Substitutions in a minibinder against a Methanosarcina amidase domain-containing protein

A loop tyrosine, touched by both helices of the starting binder, was the landmark of this tyrosine-rich site. The target was an amidase domain-containing protein from an unclassified Methanosarcina, possibly a single domain of it, and the binder was 67 residues long. All structures were computed, and every statement about binding was inferred from them without any measurement.

Target sequence: MLYPGDNCYETGADGHIITLHNNENTIDPTYQQMVNFIKSDQTDKIPYNYSSFECTDFAERVHNNAEAAGYKCAWVDINFVNNGAVHACNAFNTVDRGLVFIDCTNYGNRDNDKIVDLKVGKGYKPEGIGDCCYIYYSMGIVKNYQIYW

Starting binder sequence: MSGLSPEERDEAVKHDLDNILGLIGMALDALRQARKRASSSEQRNIIEDAARKLSEIMKKINEYLAQ

This is the structural model for those sequences.
Amino acid sequence: MLYPGDNCYETGADGHIITLHNNENTIDPTYQQMVNFIKSDQTDKIPYNYSSFECTDFAERVHNNAEAAGYKCAWVDINFVNNGAVHACNAFNTVDRGLVFIDCTNYGNRDNDKIVDLKVGKGYKPEGIGDCCYIYYSMGIVKNYQIYW
Amino acid sequence: MSGLSPEERDEAVKHDLDNILGLIGMALDALRQARKRASSSEQRNIIEDAARKLSEIMKKINEYLAQ
């Protein structure tokens, strides 16, 4: 669940309120520990489904799985300049490379785990982790984002 | 001549389809946000119909990519 006062308006595809399960004993990973976790985590293998499993659900599961694995992880809410366009992803505050944003949403692309340089005013362009051949289209210009640890 | 082998042309098409799936996913995410704000059953039905069509397109593209 989100922190106290969990009147977050964000929901999963089926209407449930996004609920973040934090562990008090988590650590900030190294970049490589994060990558190893992401590749082992099976969330990116779940098919996107308009009625049951959208970007907010992918980010919720990655967050909760990371925390269960002992890594402090954030859920990230993104609004794009073109109103009505939204997205969700995750973040890790890596001890050796700083804050890193990870997008595991599986729209069916052949490259499901992605890294992104998330900045206000910049195009949101995920890039495959370890995939040098795929350049994704910008999903939109980032208007703002909020990080929920 | 084209400069691309049949295999290279096929890969280029599949790469484009990967990106199209992302755009469709974004559209579906936006339709869900619109559905949350819809004030009538008529508006919700229109949104759901569009989402169903986009979901079917996404399914067809995924079936092609899985070949």

That tyrosine, target Y107, formed a hydrogen bond with binder D29 on helix 1 and lay against binder M58 on helix 2. Helix 1 supplied most of the starting interface. Each round tested one substitution on the template, meaning the best design so far.

Round 1. In a word, the prediction for N62L was neutral. On helix 2, the asparagine had only grazed target Y107 and G108, whereas leucine rested against G108. Elsewhere, binder D29 and K36 gained contacts, while binder R32 lost its salt bridge to target E54. The starting design remained the template.

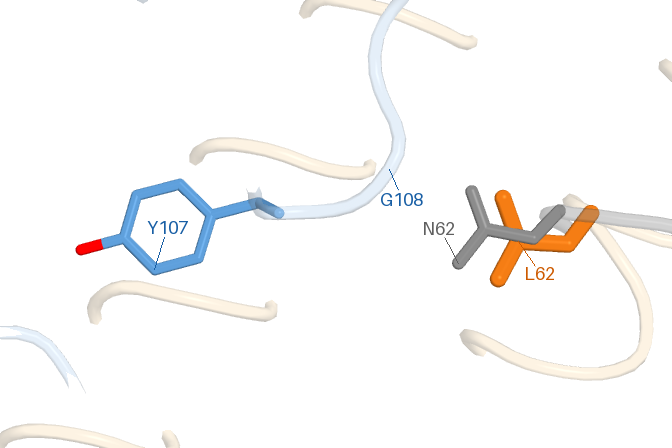
N62L beside target Y107 and G108, with the old side chain in gray, the new one in orange and target residues in blue. These views use one predicted model apiece and draw its polar contacts as dashes; the text counts only contacts that most of the models share.

Round 2. The binder carrying H15S roughly matched the template in predicted binding. The helix 1 histidine had leaned on target Y134, and the shorter serine scarcely reached Y134 or R110. New packing by binder K14, M26 and A30 may have offset the loss. H15 was retained.

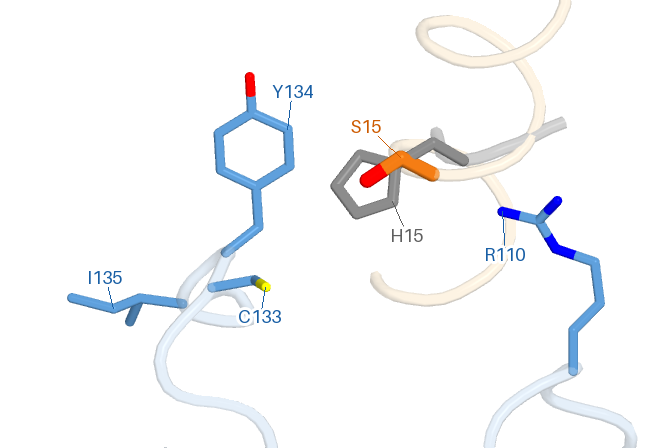
H15S with target R110, C133, Y134 and I135.

Round 3. In the presence of L21Y, modelled binding appeared greatly diminished. The helix 1 leucine had sat against target G108, but with tyrosine the binder could not be placed reliably. Because glycine has no side chain, this contact lay directly on the loop backbone, which probably left too little room for an aromatic ring. The substitution was discarded.

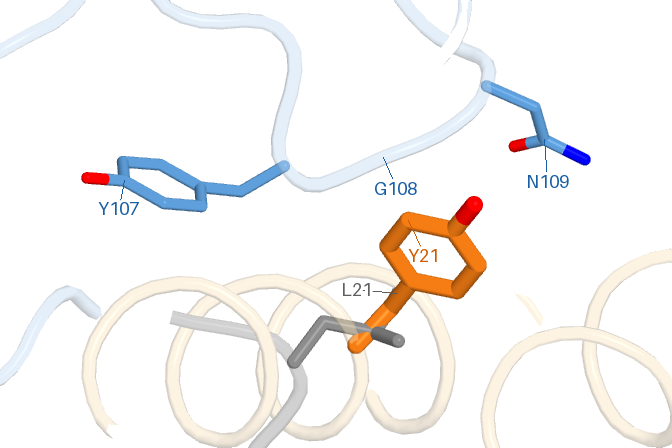
L21Y with target Y107, G108 and N109.

Round 4. Relative to the template, L21V made the predicted interaction neither stronger nor weaker. Valine kept the contact with target G108 and added one with Y107, while binder N62 engaged the same two residues. A smaller aliphatic side chain thus seemed to suit the loop about equally well, and L21 stayed.

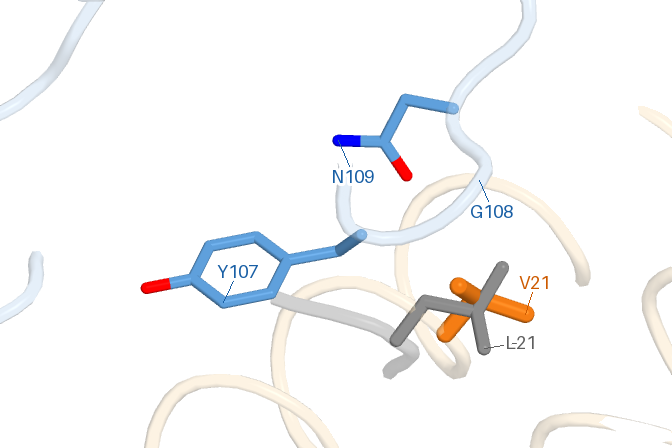
L21V with target Y107, G108 and N109.

Round 5. L31M was expected to leave the stability of the complex essentially unchanged. Both leucine and methionine merely brushed target Y50 from helix 1, so the exchange of hydrophobic side chains probably had little to act on. It was not adopted.

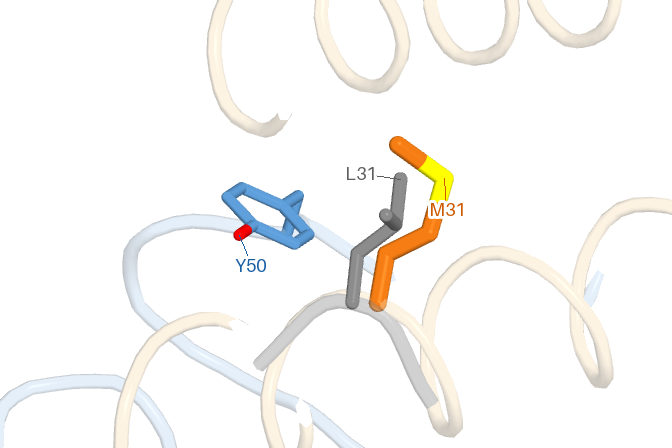
L31M beside target Y50.

Round 6. The computed verdict on G22W was, in a word, better. The helix 1 glycine had made only glancing contact with target Y107 and N109. Tryptophan settled among target Y107, K114, Y124, P126, Y137 and M139 and formed a hydrogen bond to the Y137 backbone. The gain plausibly came from filling a largely nonpolar pocket that glycine had left empty. This design became the template.

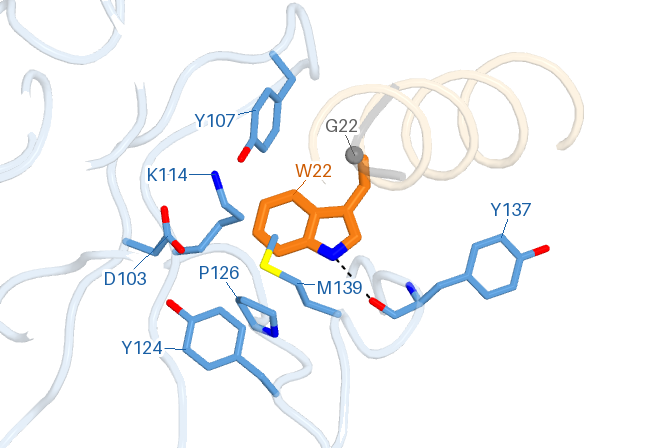
G22W with target D103, Y107, K114, Y124, P126, Y137 and M139.

Round 7. The binder carrying L21Y, now alongside W22, fell far short of the template in predicted binding. Leucine had lain against target G108 and N109, and tyrosine again yielded no dependable model of the complex. The neighbouring tryptophan apparently could not compensate for a bulky ring facing this loop. L21 was kept.

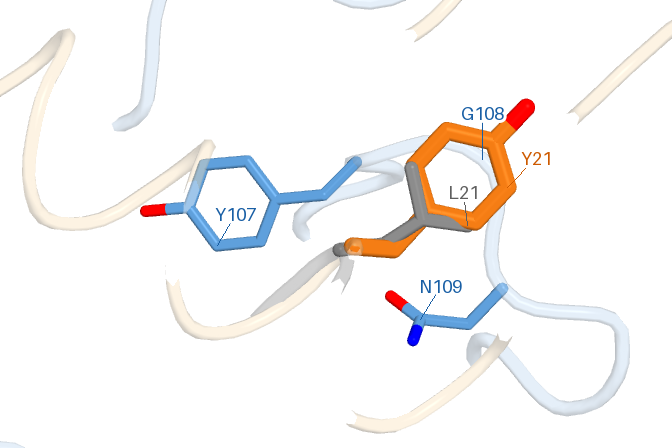
L21Y in the W22 template, with target Y107, G108 and N109.

Round 8. With W22I present, computed binding appeared largely unaffected. Isoleucine kept target Y107 and M139 and added N109 and I135, but gave up K114, Y124, P126 and Y137, including the backbone hydrogen bond. This suggested that hydrophobic occupancy mattered more than that bond or the full bulk of the indole. W22 remained in the template.

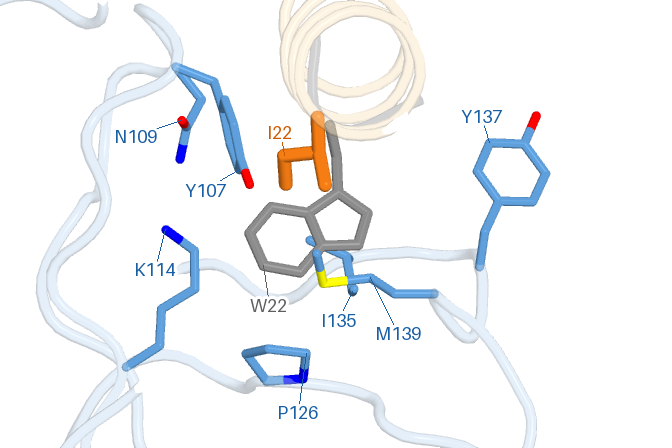
W22I with target Y107, N109, K114, P126, I135, Y137 and M139.

Round 9. Compared with the template, W22F made the predicted interaction stronger. Phenylalanine preserved the packing with target Y107, K114, Y124, P126 and M139, added D103, and no longer engaged Y137. Binder H15 and D16 gained hydrogen bonds to the target I135 backbone and to Y137, respectively, while binder D18 and R32 each lost a hydrogen bond. The phenyl ring may have fitted the pocket more easily than tryptophan while filling it more fully than isoleucine. F22 was carried forward.

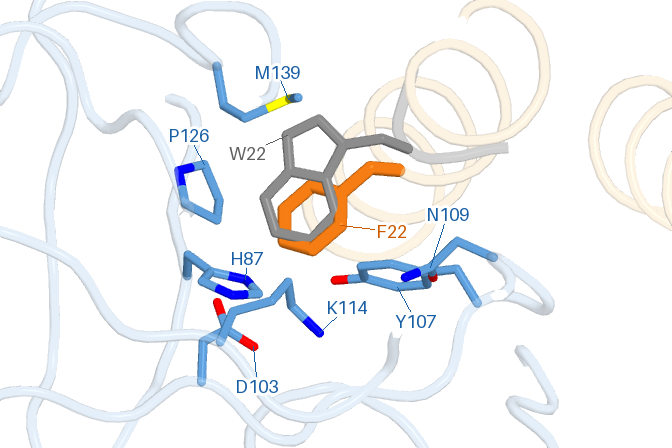
W22F with target H87, D103, Y107, N109, K114, P126 and M139.

Round 10. N19S was predicted to leave the complex about as stable as before. Like asparagine, serine at this helix 1 position touched target Y137 and formed a hydrogen bond to its backbone, although contact with Y136 lapsed. A small polar group able to reach that backbone seemed sufficient. The template kept N19.

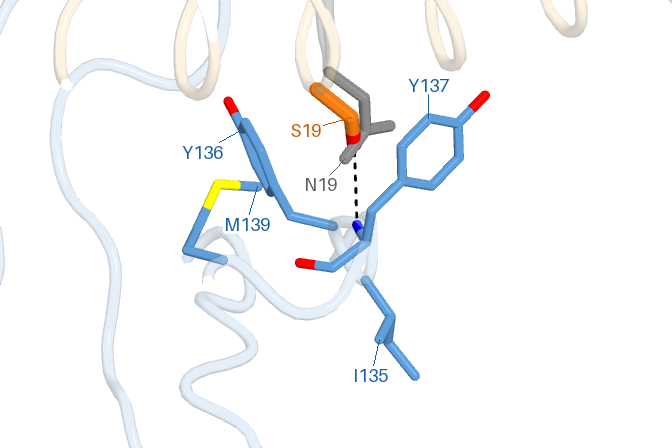
N19S with target I135, Y136, Y137 and M139.

Round 11. One word summed up the prediction for D29G: neutral. The helix 1 aspartate had formed hydrogen bonds with target Y48 and Y107 and rested on Y48 and C55, whereas glycine held no lasting contact. However, the aspartate had also sat near the negative charge of target E54. Relief of that repulsion, with a new salt bridge from binder R32 to target E54, may have balanced the losses. D29 was retained.

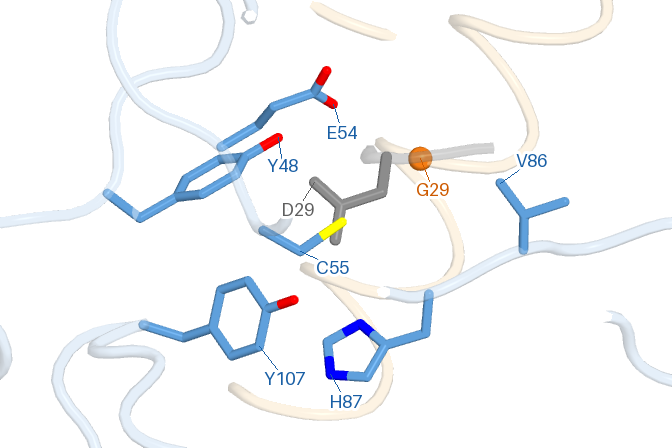
D29G with target Y48, E54, C55, V86, H87 and Y107.

Round 12. The binder carrying R32V outperformed the template in modelled binding. On helix 1, arginine had lain against target Y50 and E54 and bonded to the Y50 backbone, but it formed no salt bridge in this template. Valine gave up the hydrogen bond, kept both packing contacts and added target A13, while binder S55 came against target Y50. A compact nonpolar group may have fitted this patch without the cost of desolvating and ordering a long charged side chain. V32 entered the template.

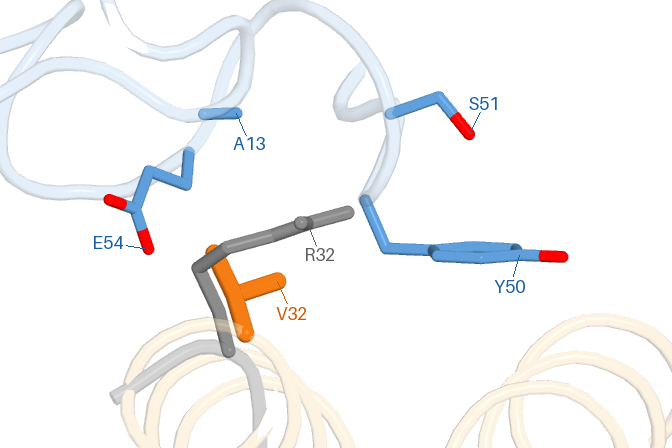
R32V with target A13, Y50, S51 and E54.

Round 13. In the presence of R52I, predicted binding appeared unaffected. Arginine and isoleucine alike only skimmed target Y50 from helix 2, as befitted a position at the rim of the interface. The substitution was not kept.

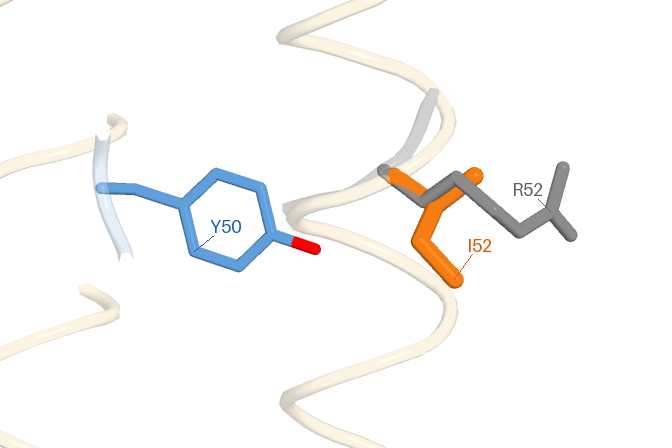
R52I beside target Y50.

Round 14. Relative to the template, M58I neither strengthened nor weakened the computed interaction. The helix 2 methionine had reached target Y48 and Y107, whereas the shorter, branched isoleucine made only faint contact with Y107. The contacts did not explain why this loss was tolerated. M58 stayed.

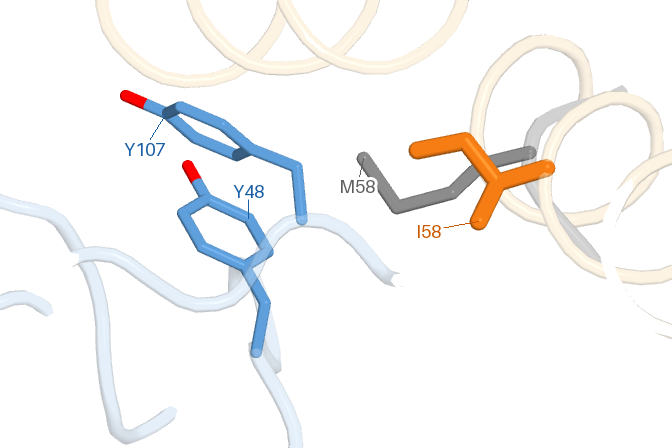
M58I with target Y48 and Y107.

Round 15. Q33N was expected to leave binding essentially unchanged. Although shorter by a methylene group, asparagine met target V86 from helix 1 as glutamine had, which probably accounted for the tie. The template kept Q33.

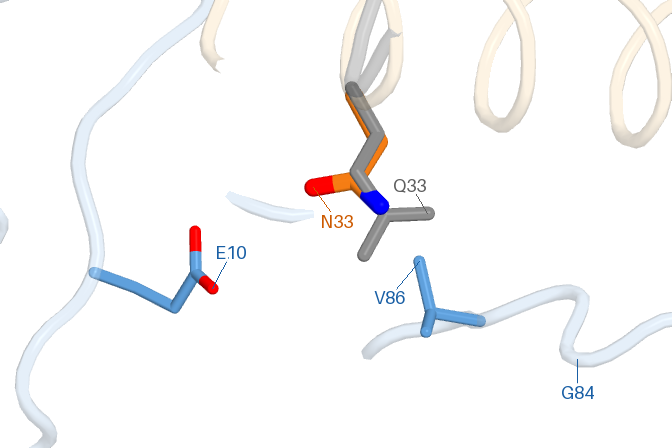
Q33N with target E10, G84 and V86.

Round 16. The modelled effect of R52F was, in short, neutral. Arginine had hardly reached target Y50, and phenylalanine found no consistent partner on the target. An aromatic ring seemed to offer nothing at this peripheral position, and R52 was retained.

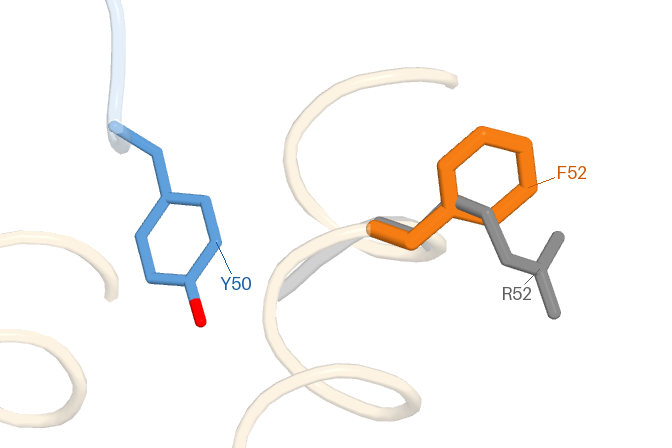
R52F beside target Y50.

The best design overall was the template from round 12, which differed from the start by G22F+R32V. It was predicted to bind far better than the starting design, and its interface was modelled with confidence.

Final binder sequence: MSGLSPEERDEAVKHDLDNILFLIGMALDALVQARKRASSSEQRNIIEDAARKLSEIMKKINEYLAQ

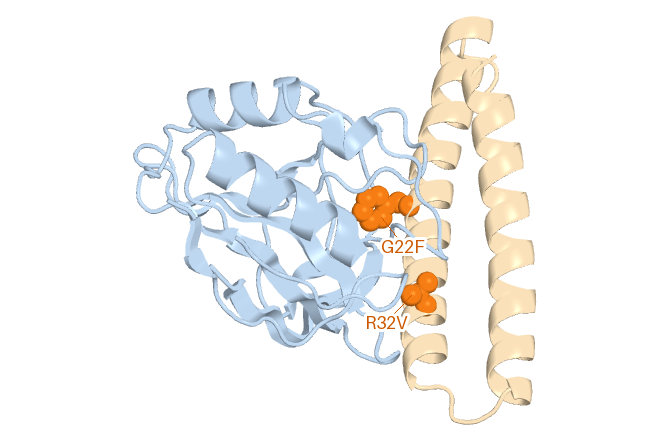
The whole final complex, with the target in pale blue, the binder in pale orange and the side chains changed by G22F+R32V as orange spheres.

Taken together, the predictions favored a helix that placed well-fitted nonpolar side chains at two sites. Binder position 22 did best with phenylalanine in the pocket lined by target D103, Y107, K114, Y124, P126 and M139, with tryptophan and isoleucine next and glycine behind. Binder position 32 did better with valine than with arginine against target A13, Y50 and E54. Binder position 21 called for a modest aliphatic residue, leucine or valine, against the target loop around G108.

Around these positions, binder E11 and D18 formed salt bridges with target R110, binder M26 met target F80, H87, Y107 and M139, and binder L28 covered target Y48 and Y50, although none of these was tested by substitution. Binder positions 15, 19, 29, 31, 33, 52, 58 and 62 tolerated the changes tried, without predicted gain. The predictions argued against leaving the pocket at position 22 empty, against arginine at position 32 and, most strongly, against tyrosine at position 21.